This antibody Fv is to bind a carboxymuconolactone decarboxylase-like domain-containing protein from bacteria.

Target sequence: MKLAEVAPEYYKAWFEAEKAIRRGPLNPVVRELVKIRASQINGCVYCIDLHTTDARLAGETEKRIYQLDAWRESALYDDTERAALAYAEAVTKLGEHGVSDEIWAEVEKHFDEGARAGLVAVTAMINLWNRIGVPLRMQPEVG
Starting antibody, heavy and light chains: VH: QVQLQQPGAELVKPGASVKLSCKASGYTDNRYYIHWVKQRPGHGLEWIGEIFLLFGLTNYNEKIQKKATLTADKSSSTAFMQLSSLTSEDSAVYYCARTYNLDPMDVWGAGTTVTVSS VL: DILLTQSPAILSVSPGERVSFSCRASQSKSYNHHWYQQRTNGSPRLLIKYISTRSSGIPSRFSGSGSGTDFTLSINSVESEDIANYYCQQASSNYITFGSGTKLEIK

Co-folded model of the target and the binder:
């Protein structure tokens, strides 16, 4: 099933939300790292391909993309990026303890109110896209 | 490399309509916007509106009189702008430009010069 | 609605001089602030995206900066091919706004 063809009005509403997030105050480098990381955790090959392509177009390096799965051990990410990545992983997994006060405190330390809202929104939104792409077996375009 | 192709000129009479085309080539992914930008002689750039190719979703500049209707044909990767009820104030160069998910206009057409004269 | 005020309307400089273009947004901090060059009889060309990142193929003499509502495009050593109009742009969810432009003249 190609959901965008069957029910374009759902995609219309979701893409308007995506546009608002993209044009908001969250740093676009951080935004794309969060999208890639959540997509890796959820195993969404379509979203990984899409968002690694978008990151490269925005100037992201191959090393930072390749090492993202191991960001905790890598020296390539600054403290602001680390706070966002820890948040994104916690929200994506939503384990027994949800998002800890410690993780949220690091977000508050590095992001002002508008950027925090952007981080919350993009993390929720990418997880929505992953939950569409994975069950529907969406594949990257061959090209 | 994506390119946007526009016809060079259109001569039209007052009160008529014209349909301008903007054909994208070099990339087949429909996840981009085509924007239309008006520039009168001696003036700056004025954003008219945008269309998202994947779904045909449009958004228009509410600060200007609506003269434009944006459409797209995904199969030919072509965006269209129809201008209606033309007056001499509509004589301008009309550019199309692309934004791909990341929102700057990184590819521009050469522009179509529309001349409205009796 | 966001207004972009570019000043001055015309900059006249000698070849080799440093020049700076000013763009002030009426409200709100945004990373979606970009700069375009338009040479006489040419289409606009993207120069600087996201405040400070040069677009592909743009010479290193061009740079951008900004914070808050104040944004600057700079050319560190002006060349004759830089004669053009320069426009700032800001994108919001429902609007794309261009500044009024600054014309660069040599001499």
């Amino acid at each position: 099933m190609k959901l965008a063809e069957v029910a374009p009005e759902y995609y219309k509403a979701w893409f308007e939300a995506e546009k608002a997030i993209r044009r908001g105050p969250l740093n676009p480098v951080v935004r794309e790292l969060v999208k890639i990381r959540a997509s890796q955790i959820n195993g969404c090959v379509y979203c990984i391909d899409l968002h690694t392509t978008d990151a490269r177009l925005a100037g992201e390096t191959e090393k930072r993309i390749y090492q993202l799965d191991a960001w905790r051990e890598s020296a390539l990410y600054d403290d602001t990026e680390r706070a966002a990545l820890a948040y994104a992983e916690a929200v994506t997994k939503l384990g027994e303890h949800g998002v800890s006060d410690e993780i949220w405190a690091e977000v508050e330390k590095h992001f002002d109110e508008g950027a925090r809202a952007g981080l919350v929104a993009v993390t929720a939104m990418i997880n929505l896209w992953n939950r569409i792409g994975v069950p529907l077996r969406m594949q990257p375009e061959v090209g | 490399q994506v390119q946007l192709q526009q016809p060079g000129a259109e001569l039209v009479k007052p009160g008529a309509s014209v349909k301008l085309s903007c054909k994208a080539s070099g990339y087949t992914d429909n996840r981009y916007y085509i924007h239309w930008v008006k520039q009168r002689p001696g003036h700056g750039l004025e954003w008219i509106g945008e269309i998202f190719l994947l779904f045909g979703l449009t958004n228009y500049n509410e600060k200007i009189q609506k003269k434009a209707t944006l459409t797209a044909d995904k199969s030919s990767s072509t965006a269209f702008m129809q201008l209606s009820s033309l007056t001499s104030e509509d004589s301008a160069v009309y550019y199309c430009a692309r934004t791909y998910n990341l929102d700057p206009m990184d590819v521009w057409g050469a522009g179509t010069t529309v001349t409205v004269s009796s | 609605d966001i207004l972009l005020t570019q000043s001055p309307a015309i900059l006249s400089v000698s070849p080799g001089e440093r020049v700076s273009f000013s763009c002030r947004a009426s409200q709100s901090k945004s990373y979606n602030h970009h700069w375009y060059q338009q040479r006489t009889n040419g289409s606009p060309r993207l120069l600087i995206k996201y405040i400070s990142t040069r677009s592909s193929g743009i010479p290193s003499r061009f740079s951008g900066s900004g914070s808050g509502t104040d944004f600057t495009l700079s050319i560190n050593s002006v060349e004759s091919e830089d004669i053009a109009n320069y426009y700032c742009q800001q994108a919001s969810s429902n609007y794309i706004t261009f500044g009024s432009g600054t014309k660069l003249e040599i001499k």

Every structure, contact and ranking described here is computed; none has been measured in a laboratory. Residues are numbered sequentially along each chain, not by an antibody numbering scheme.

What does the site look like? It is mostly helical, with a loop at one edge. Target Ala4, Tyr11 and Phe15 offer a greasy surface, Lys19, Arg22 and Arg23 form a basic patch, and Pro25 to Pro28 make up the loop. Asp54, Leu57 and Ala58 lie on another helical stretch. In the starting model, heavy Phe52 and Phe55 cover the greasy surface, heavy Glu50 pairs with Lys19 and Arg23, and heavy Leu102 meets Asp54 and Ala58. Light Tyr31 covers the loop, while light Ser92 and Ser93 face the basic patch.

The first step makes one replacement in CDR-H1, heavy Tyr33→Lys. How does it fare? It ranks far worse, so the starting antibody remains the working design. Tyr33 makes only light contact with target Lys19, and with lysine the model no longer settles on a confident placement of the antibody. A likely reason is charge: the new side chain is positive, and so is the patch it faces.

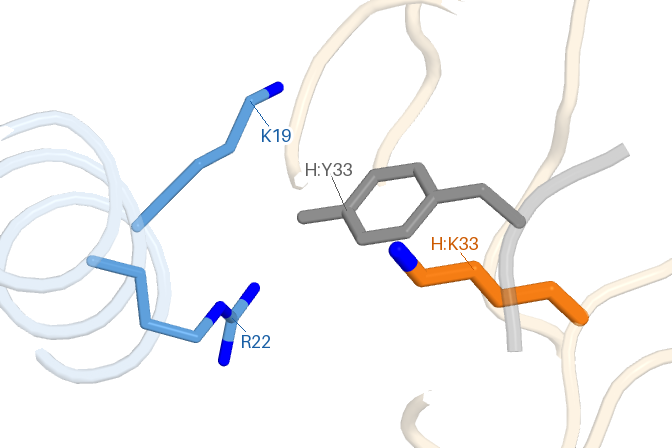
Close-up of heavy Tyr33→Lys near target Lys19 and Arg22, with the old side chain in gray, the new one in orange and target residues in blue. Dashes in these pictures mark polar contacts in a single prediction; the text follows the consensus of the predictions, so the two can differ.

What if heavy Phe52→Trp in CDR-H2 is combined with light Ser93→Leu in CDR-L3? The pair is predicted to make essentially no difference, and the working design is kept. Trp52 still rests against target Phe15, as Phe52 does. Leu93 keeps the backbone hydrogen bonds to Lys19 and Arg23 and the contact with Ala20, adding only some contact with Lys19. An interface so little altered fits a flat result.

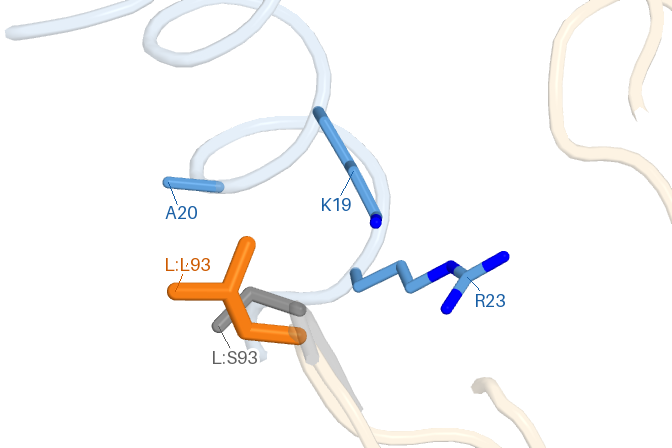
Close-up of light Ser93→Leu near target Lys19, Ala20 and Arg23.

Now heavy Phe55→Val in CDR-H2 and light Ala91→Val in CDR-L3 are made together. Gain or loss? The pair outperforms the working design in silico and replaces it. Phe55 covers target Ala4, Tyr11 and Phe15, whereas the smaller Val55 sits against Lys12. Val91, bulkier than alanine, turns a slight touch on Arg23 into firmer contact. That may help, but the two replacements are not separated, and the contacts given up by residue 55 make the gain hard to explain fully.

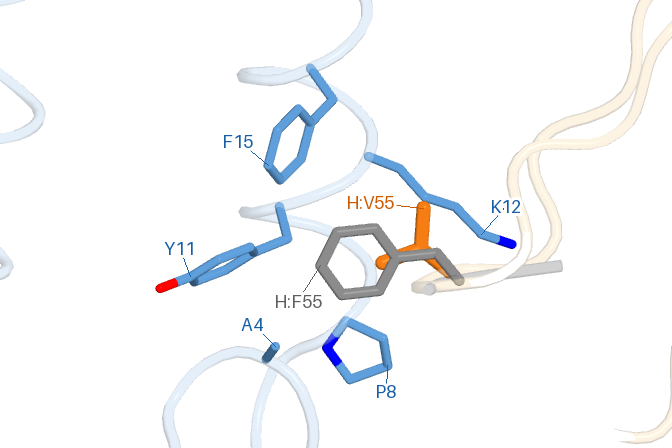
Close-up of heavy Phe55→Val near target Ala4, Pro8, Tyr11, Lys12 and Phe15.

Can the working design take three replacements at once: heavy Leu102→Ile in CDR-H3, with light Tyr31→Arg and Asn32→Val in CDR-L1? It underperforms in silico with them, and they are dropped. Ile102 touches target Ala58 instead of Arg22 and Asp54. Arg31 keeps contact with Pro25 but loses Leu26, Asn27 and Pro28, while Val32 gains contact with Arg23. The hydrogen bond from light Lys49 to the backbone of Leu57 also disappears. Losing the aromatic ring over the loop is a plausible cost, though the trio hides each member's share.

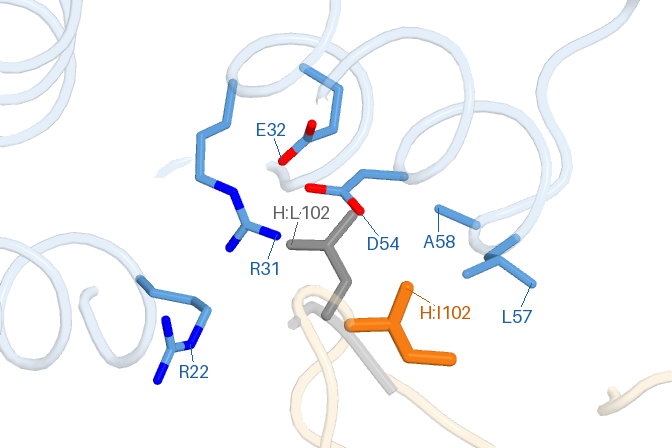
Close-up of heavy Leu102→Ile near target Arg22, Arg31, Glu32, Asp54, Leu57 and Ala58.

What follows from replacing two CDR-H2 residues, heavy Glu50→Ser and heavy Asn59→Gln? A predicted loss, so neither is carried forward. Glu50 forms salt bridges with target Lys19 and Arg23; Ser50 has no steady contact. Gln59 gains a hydrogen bond to Lys19, and heavy Thr28 and Asp29 now reach Glu141, but these additions do not make up the difference. Removing a negative charge that faces two positive ones probably matters, although the replacements are tested only as a pair.

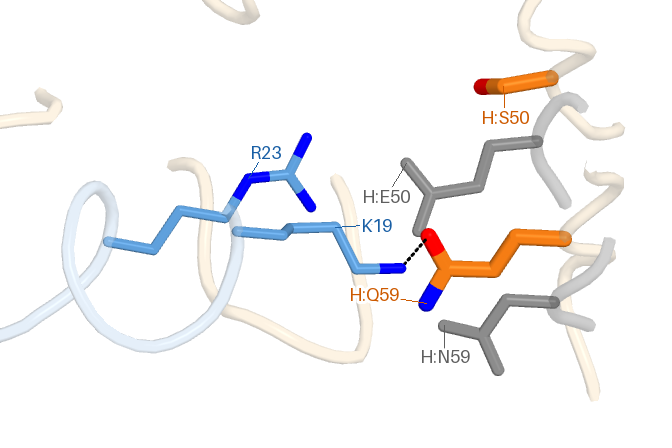
Close-up of heavy Glu50→Ser and heavy Asn59→Gln near target Lys19 and Arg23.

If a negative charge suits this patch, would another one help at light Ser93→Asp in CDR-L3? It ranks about level with the working design, which stays unchanged. Like serine, Asp93 touches target Ala20 and keeps the backbone hydrogen bond to Arg23. It also lies close to Glu16, which is negative too. That repulsion may cancel whatever the basic neighbors offer.

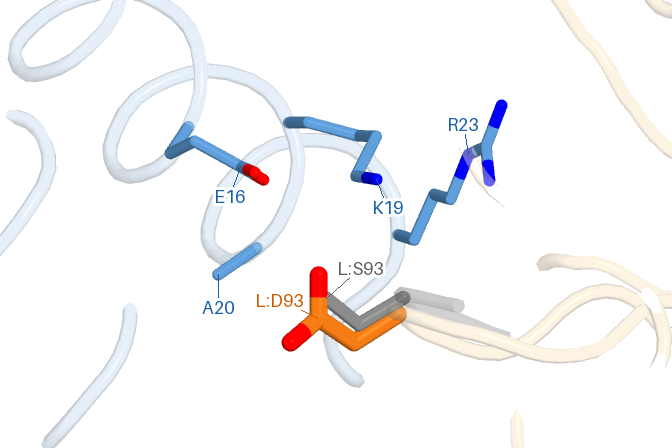
Close-up of light Ser93→Asp near target Glu16, Lys19, Ala20 and Arg23.

How do heavy Phe52→Ile in CDR-H2 and light Val91→Asp in CDR-L3 perform together? They are predicted to diminish binding by a large margin, and the working design stands. Yet Ile52 still touches target Phe15, and Asp91 still touches Arg23. Light Asn32 even gains hydrogen bonds to the backbone of Arg23 and Gly24, while light Ser93 loses its backbone bond to Arg23. Ile52 lacks the aromatic ring that phenylalanine and tryptophan share, which may count, but the contacts do not account for so large a drop.

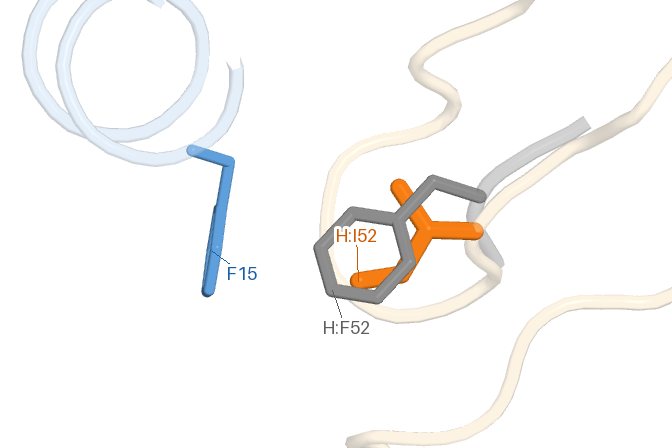
Close-up of heavy Phe52→Ile near target Phe15.

The next step pairs light Ser30→His in CDR-L1 with light Ser93→Val in CDR-L3. Do they improve matters? They are computed to be favorable, and both enter the working design. Ser30 has no steady partner, whereas His30 rests on target Pro25. Val93 keeps what Ser93 has, contact with Ala20 and a backbone hydrogen bond to Arg23. The new contact from the larger histidine may contribute, but the pair leaves the credit undivided.

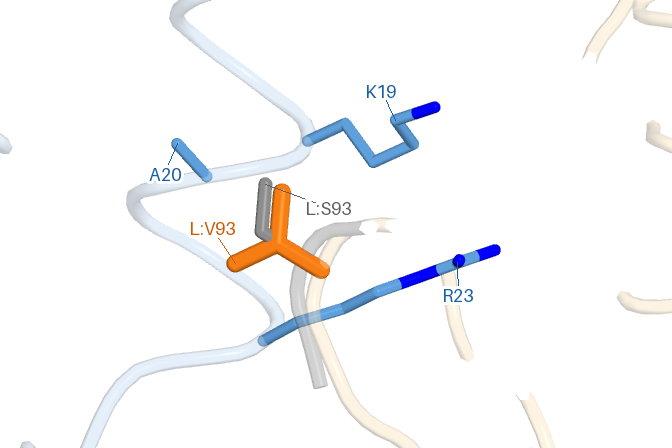
Close-up of light Ser93→Val near target Lys19, Ala20 and Arg23.

What happens when heavy Tyr33→Leu in CDR-H1, heavy Leu102→Tyr in CDR-H3 and light Asn32→Thr in CDR-L1 are introduced together? The trio ranks worse, and the working design is retained. Leu33 gives up contact with target Lys19 for a slight touch on Arg23. Tyr102 gains Lys19 and Arg22, and Thr32 only grazes Arg23 and Gly24. Meanwhile light Tyr31, itself unaltered, loses Pro25, Leu26 and Asn27. That weaker hold on the loop may explain part of the loss, but no single replacement can be blamed.

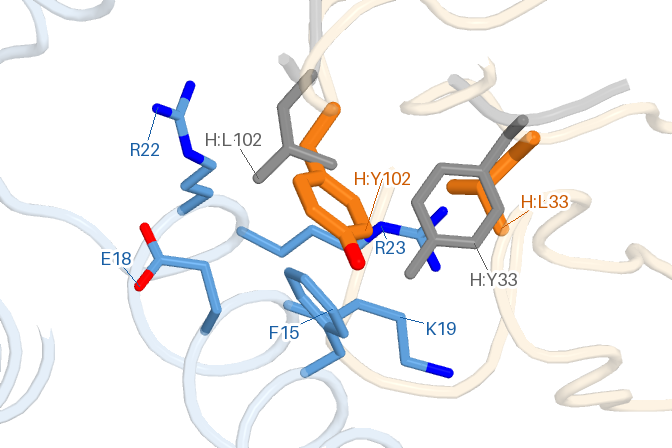
Close-up of heavy Leu102→Tyr and heavy Tyr33→Leu near target Phe15, Glu18, Lys19, Arg22 and Arg23.

Would heavy Asn59→Ser in CDR-H2 and light His30→Phe in CDR-L1 add anything? Predicted binding stays about the same, so the working design keeps Asn59 and His30. Ser59 forms a hydrogen bond to target Lys19, which Asn59 only brushes. Phe30 holds on to Pro25 and adds Gly24, and heavy Leu57 picks up Phe15. The model gains contacts without gaining rank, and the contacts do not say why.

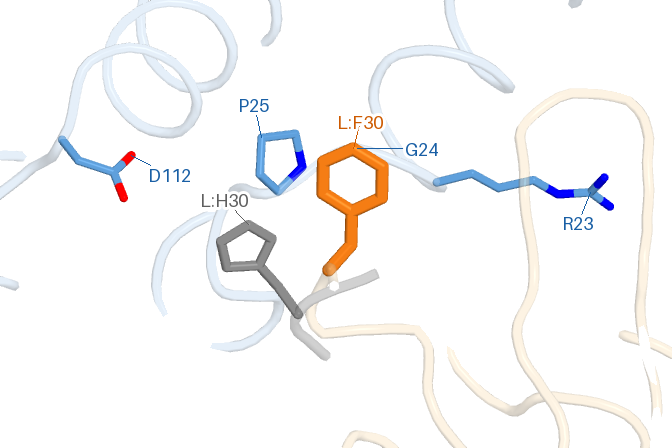
Close-up of light His30→Phe near target Arg23, Gly24, Pro25 and Asp112.

Light Asn32 in CDR-L1 is now replaced alone, Asn32→Ser. Does so small a swap matter? It does: the replacement is computed to be unfavorable and is not kept. Asn32 lightly touches target Arg22 and Arg23, while Ser32 has no steady contact. Serine is the shorter side chain, so reduced reach is a reasonable inference.

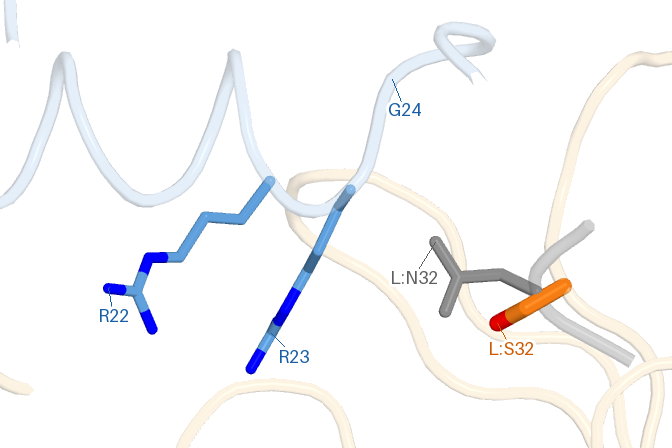
Close-up of light Asn32→Ser near target Arg22, Arg23 and Gly24.

What becomes of the working design when heavy Tyr33→Ile in CDR-H1, heavy Pro104→Leu in CDR-H3 and light Thr53→Val in CDR-L2 arrive together? They are predicted to boost binding, and all three are carried forward. Ile33 moves from target Lys19 to Phe15. Leu104, like Pro104, touches nothing steadily, while Val53 gains contact with Ala58 and Gly59. Light Asn32 also gains a hydrogen bond to the backbone of Arg22. Val53's nonpolar contact with Ala58 is one plausible source of the gain, but this step cannot isolate it.

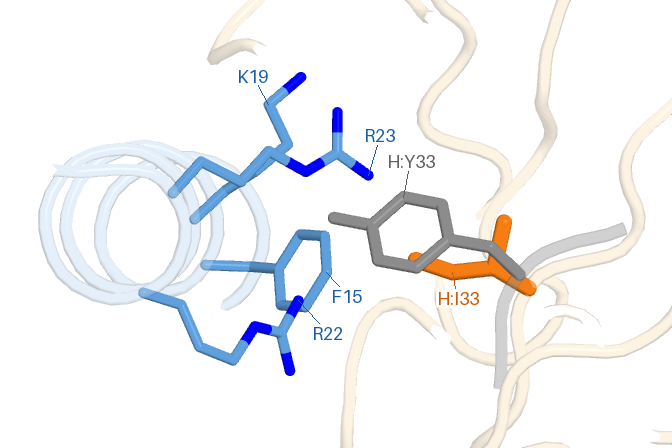
Close-up of heavy Tyr33→Ile near target Phe15, Lys19, Arg22 and Arg23.

Heavy Ile33→Tyr then puts the original CDR-H1 residue back, leaving Leu104 and Val53 in place. Which residue is preferred? Tyrosine: it ranks better, and the working design takes it back. Ile33 leans on target Phe15, while Tyr33 lightly touches Phe15, Lys19 and Arg22. Its larger side chain, both aromatic and polar, may suit this mixed surroundings better. Heavy Asp103 also gains contact with Arg22. Since this replacement stands alone, it shows that the previous step's gain should not be credited to Ile33.

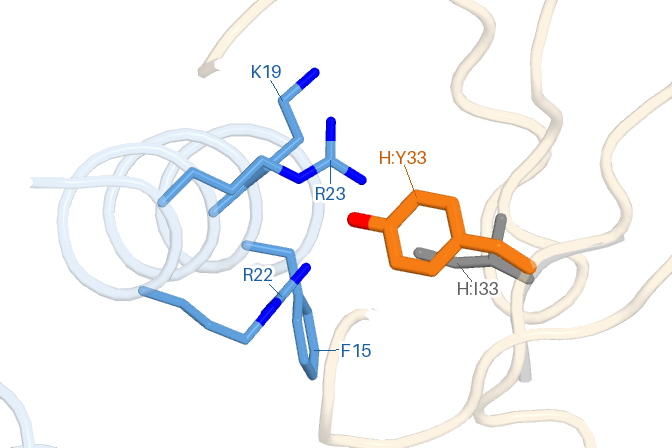
Close-up of heavy Ile33→Tyr near target Phe15, Lys19, Arg22 and Arg23.

Does light Ser92→Asn in CDR-L3 shift the balance? Hardly: it ranks on a par with the working design, which is left as it is. Both residues only graze target Arg23. One small polar side chain gives way to another, consistent with the lack of change.

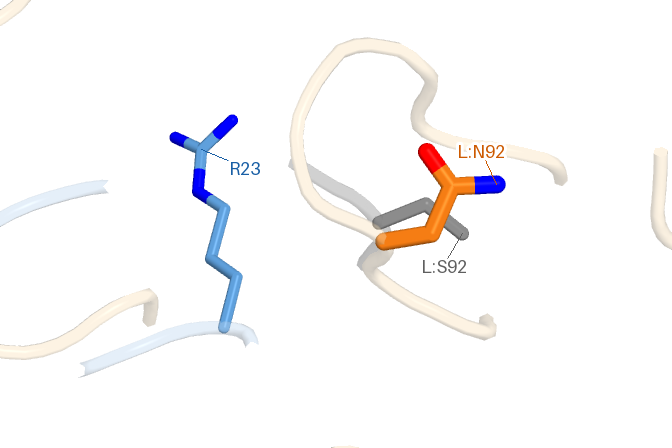
Close-up of light Ser92→Asn near target Arg23.

Which antibody is the overall best? It is the working design with heavy Tyr33 restored, and it ranks far better than the start. It differs from the start by heavy Val55 and Leu104, and by light His30, Val53, Val91 and Val93.

Best design, heavy and light chains: VH: QVQLQQPGAELVKPGASVKLSCKASGYTDNRYYIHWVKQRPGHGLEWIGEIFLLVGLTNYNEKIQKKATLTADKSSSTAFMQLSSLTSEDSAVYYCARTYNLDLMDVWGAGTTVTVSS VL: DILLTQSPAILSVSPGERVSFSCRASQSKHYNHHWYQQRTNGSPRLLIKYISVRSSGIPSRFSGSGSGTDFTLSINSVESEDIANYYCQQVSVNYITFGSGTKLEIK

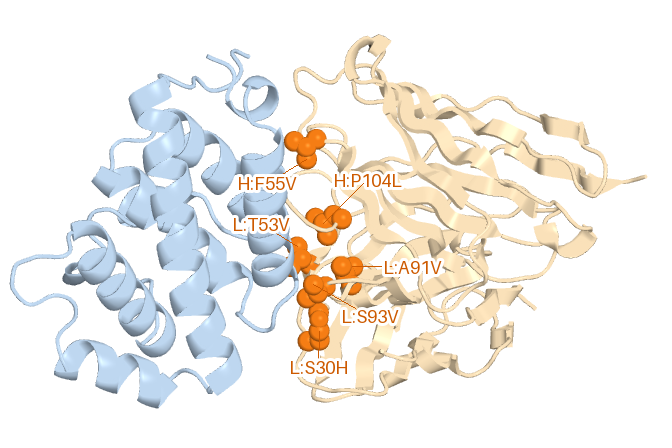
The whole final complex, with the target in pale blue, the antibody in pale orange and the side chains that differ from the start as orange spheres.

So what does this target want from a binder, as far as the predictions show? Facing basic Lys19, Arg22 and Arg23, they favor negative charge in the heavy chain. Glu50 and Asp103 form salt bridges there in the final model, and losing Glu50 coincides with a loss, though in a pair. Charge alone is not enough: light Asp93 brings no gain, and light Asp91 appears in a pair that fares badly.

At heavy position 33, tyrosine is favored over lysine and isoleucine in single replacements, and leucine appears only in a losing trio. Against Phe15, an aromatic residue at heavy position 52 looks safest: tryptophan is tolerated, while isoleucine belongs to a sharply losing pair. Nearby, heavy Val55 touches Pro8 and Lys12, but its benefit is never separated from that of light Val91.

For the Pro25 to Pro28 loop, keep light Tyr31, with the caution that arginine is tried there only in company. Light position 32 favors asparagine; serine alone is worse, and valine and threonine appear only in losing trios. Small nonpolar side chains seem to suit light positions 53, 91 and 93, near Ala58, Arg23 and Ala20, although each arrives alongside other replacements. Leucine remains the safer choice at heavy position 102, since isoleucine and tyrosine both feature in losing trios.

What is best avoided? A positive charge at heavy position 33, the loss of heavy Glu50, and the assumption that more contacts always mean a better predicted binder.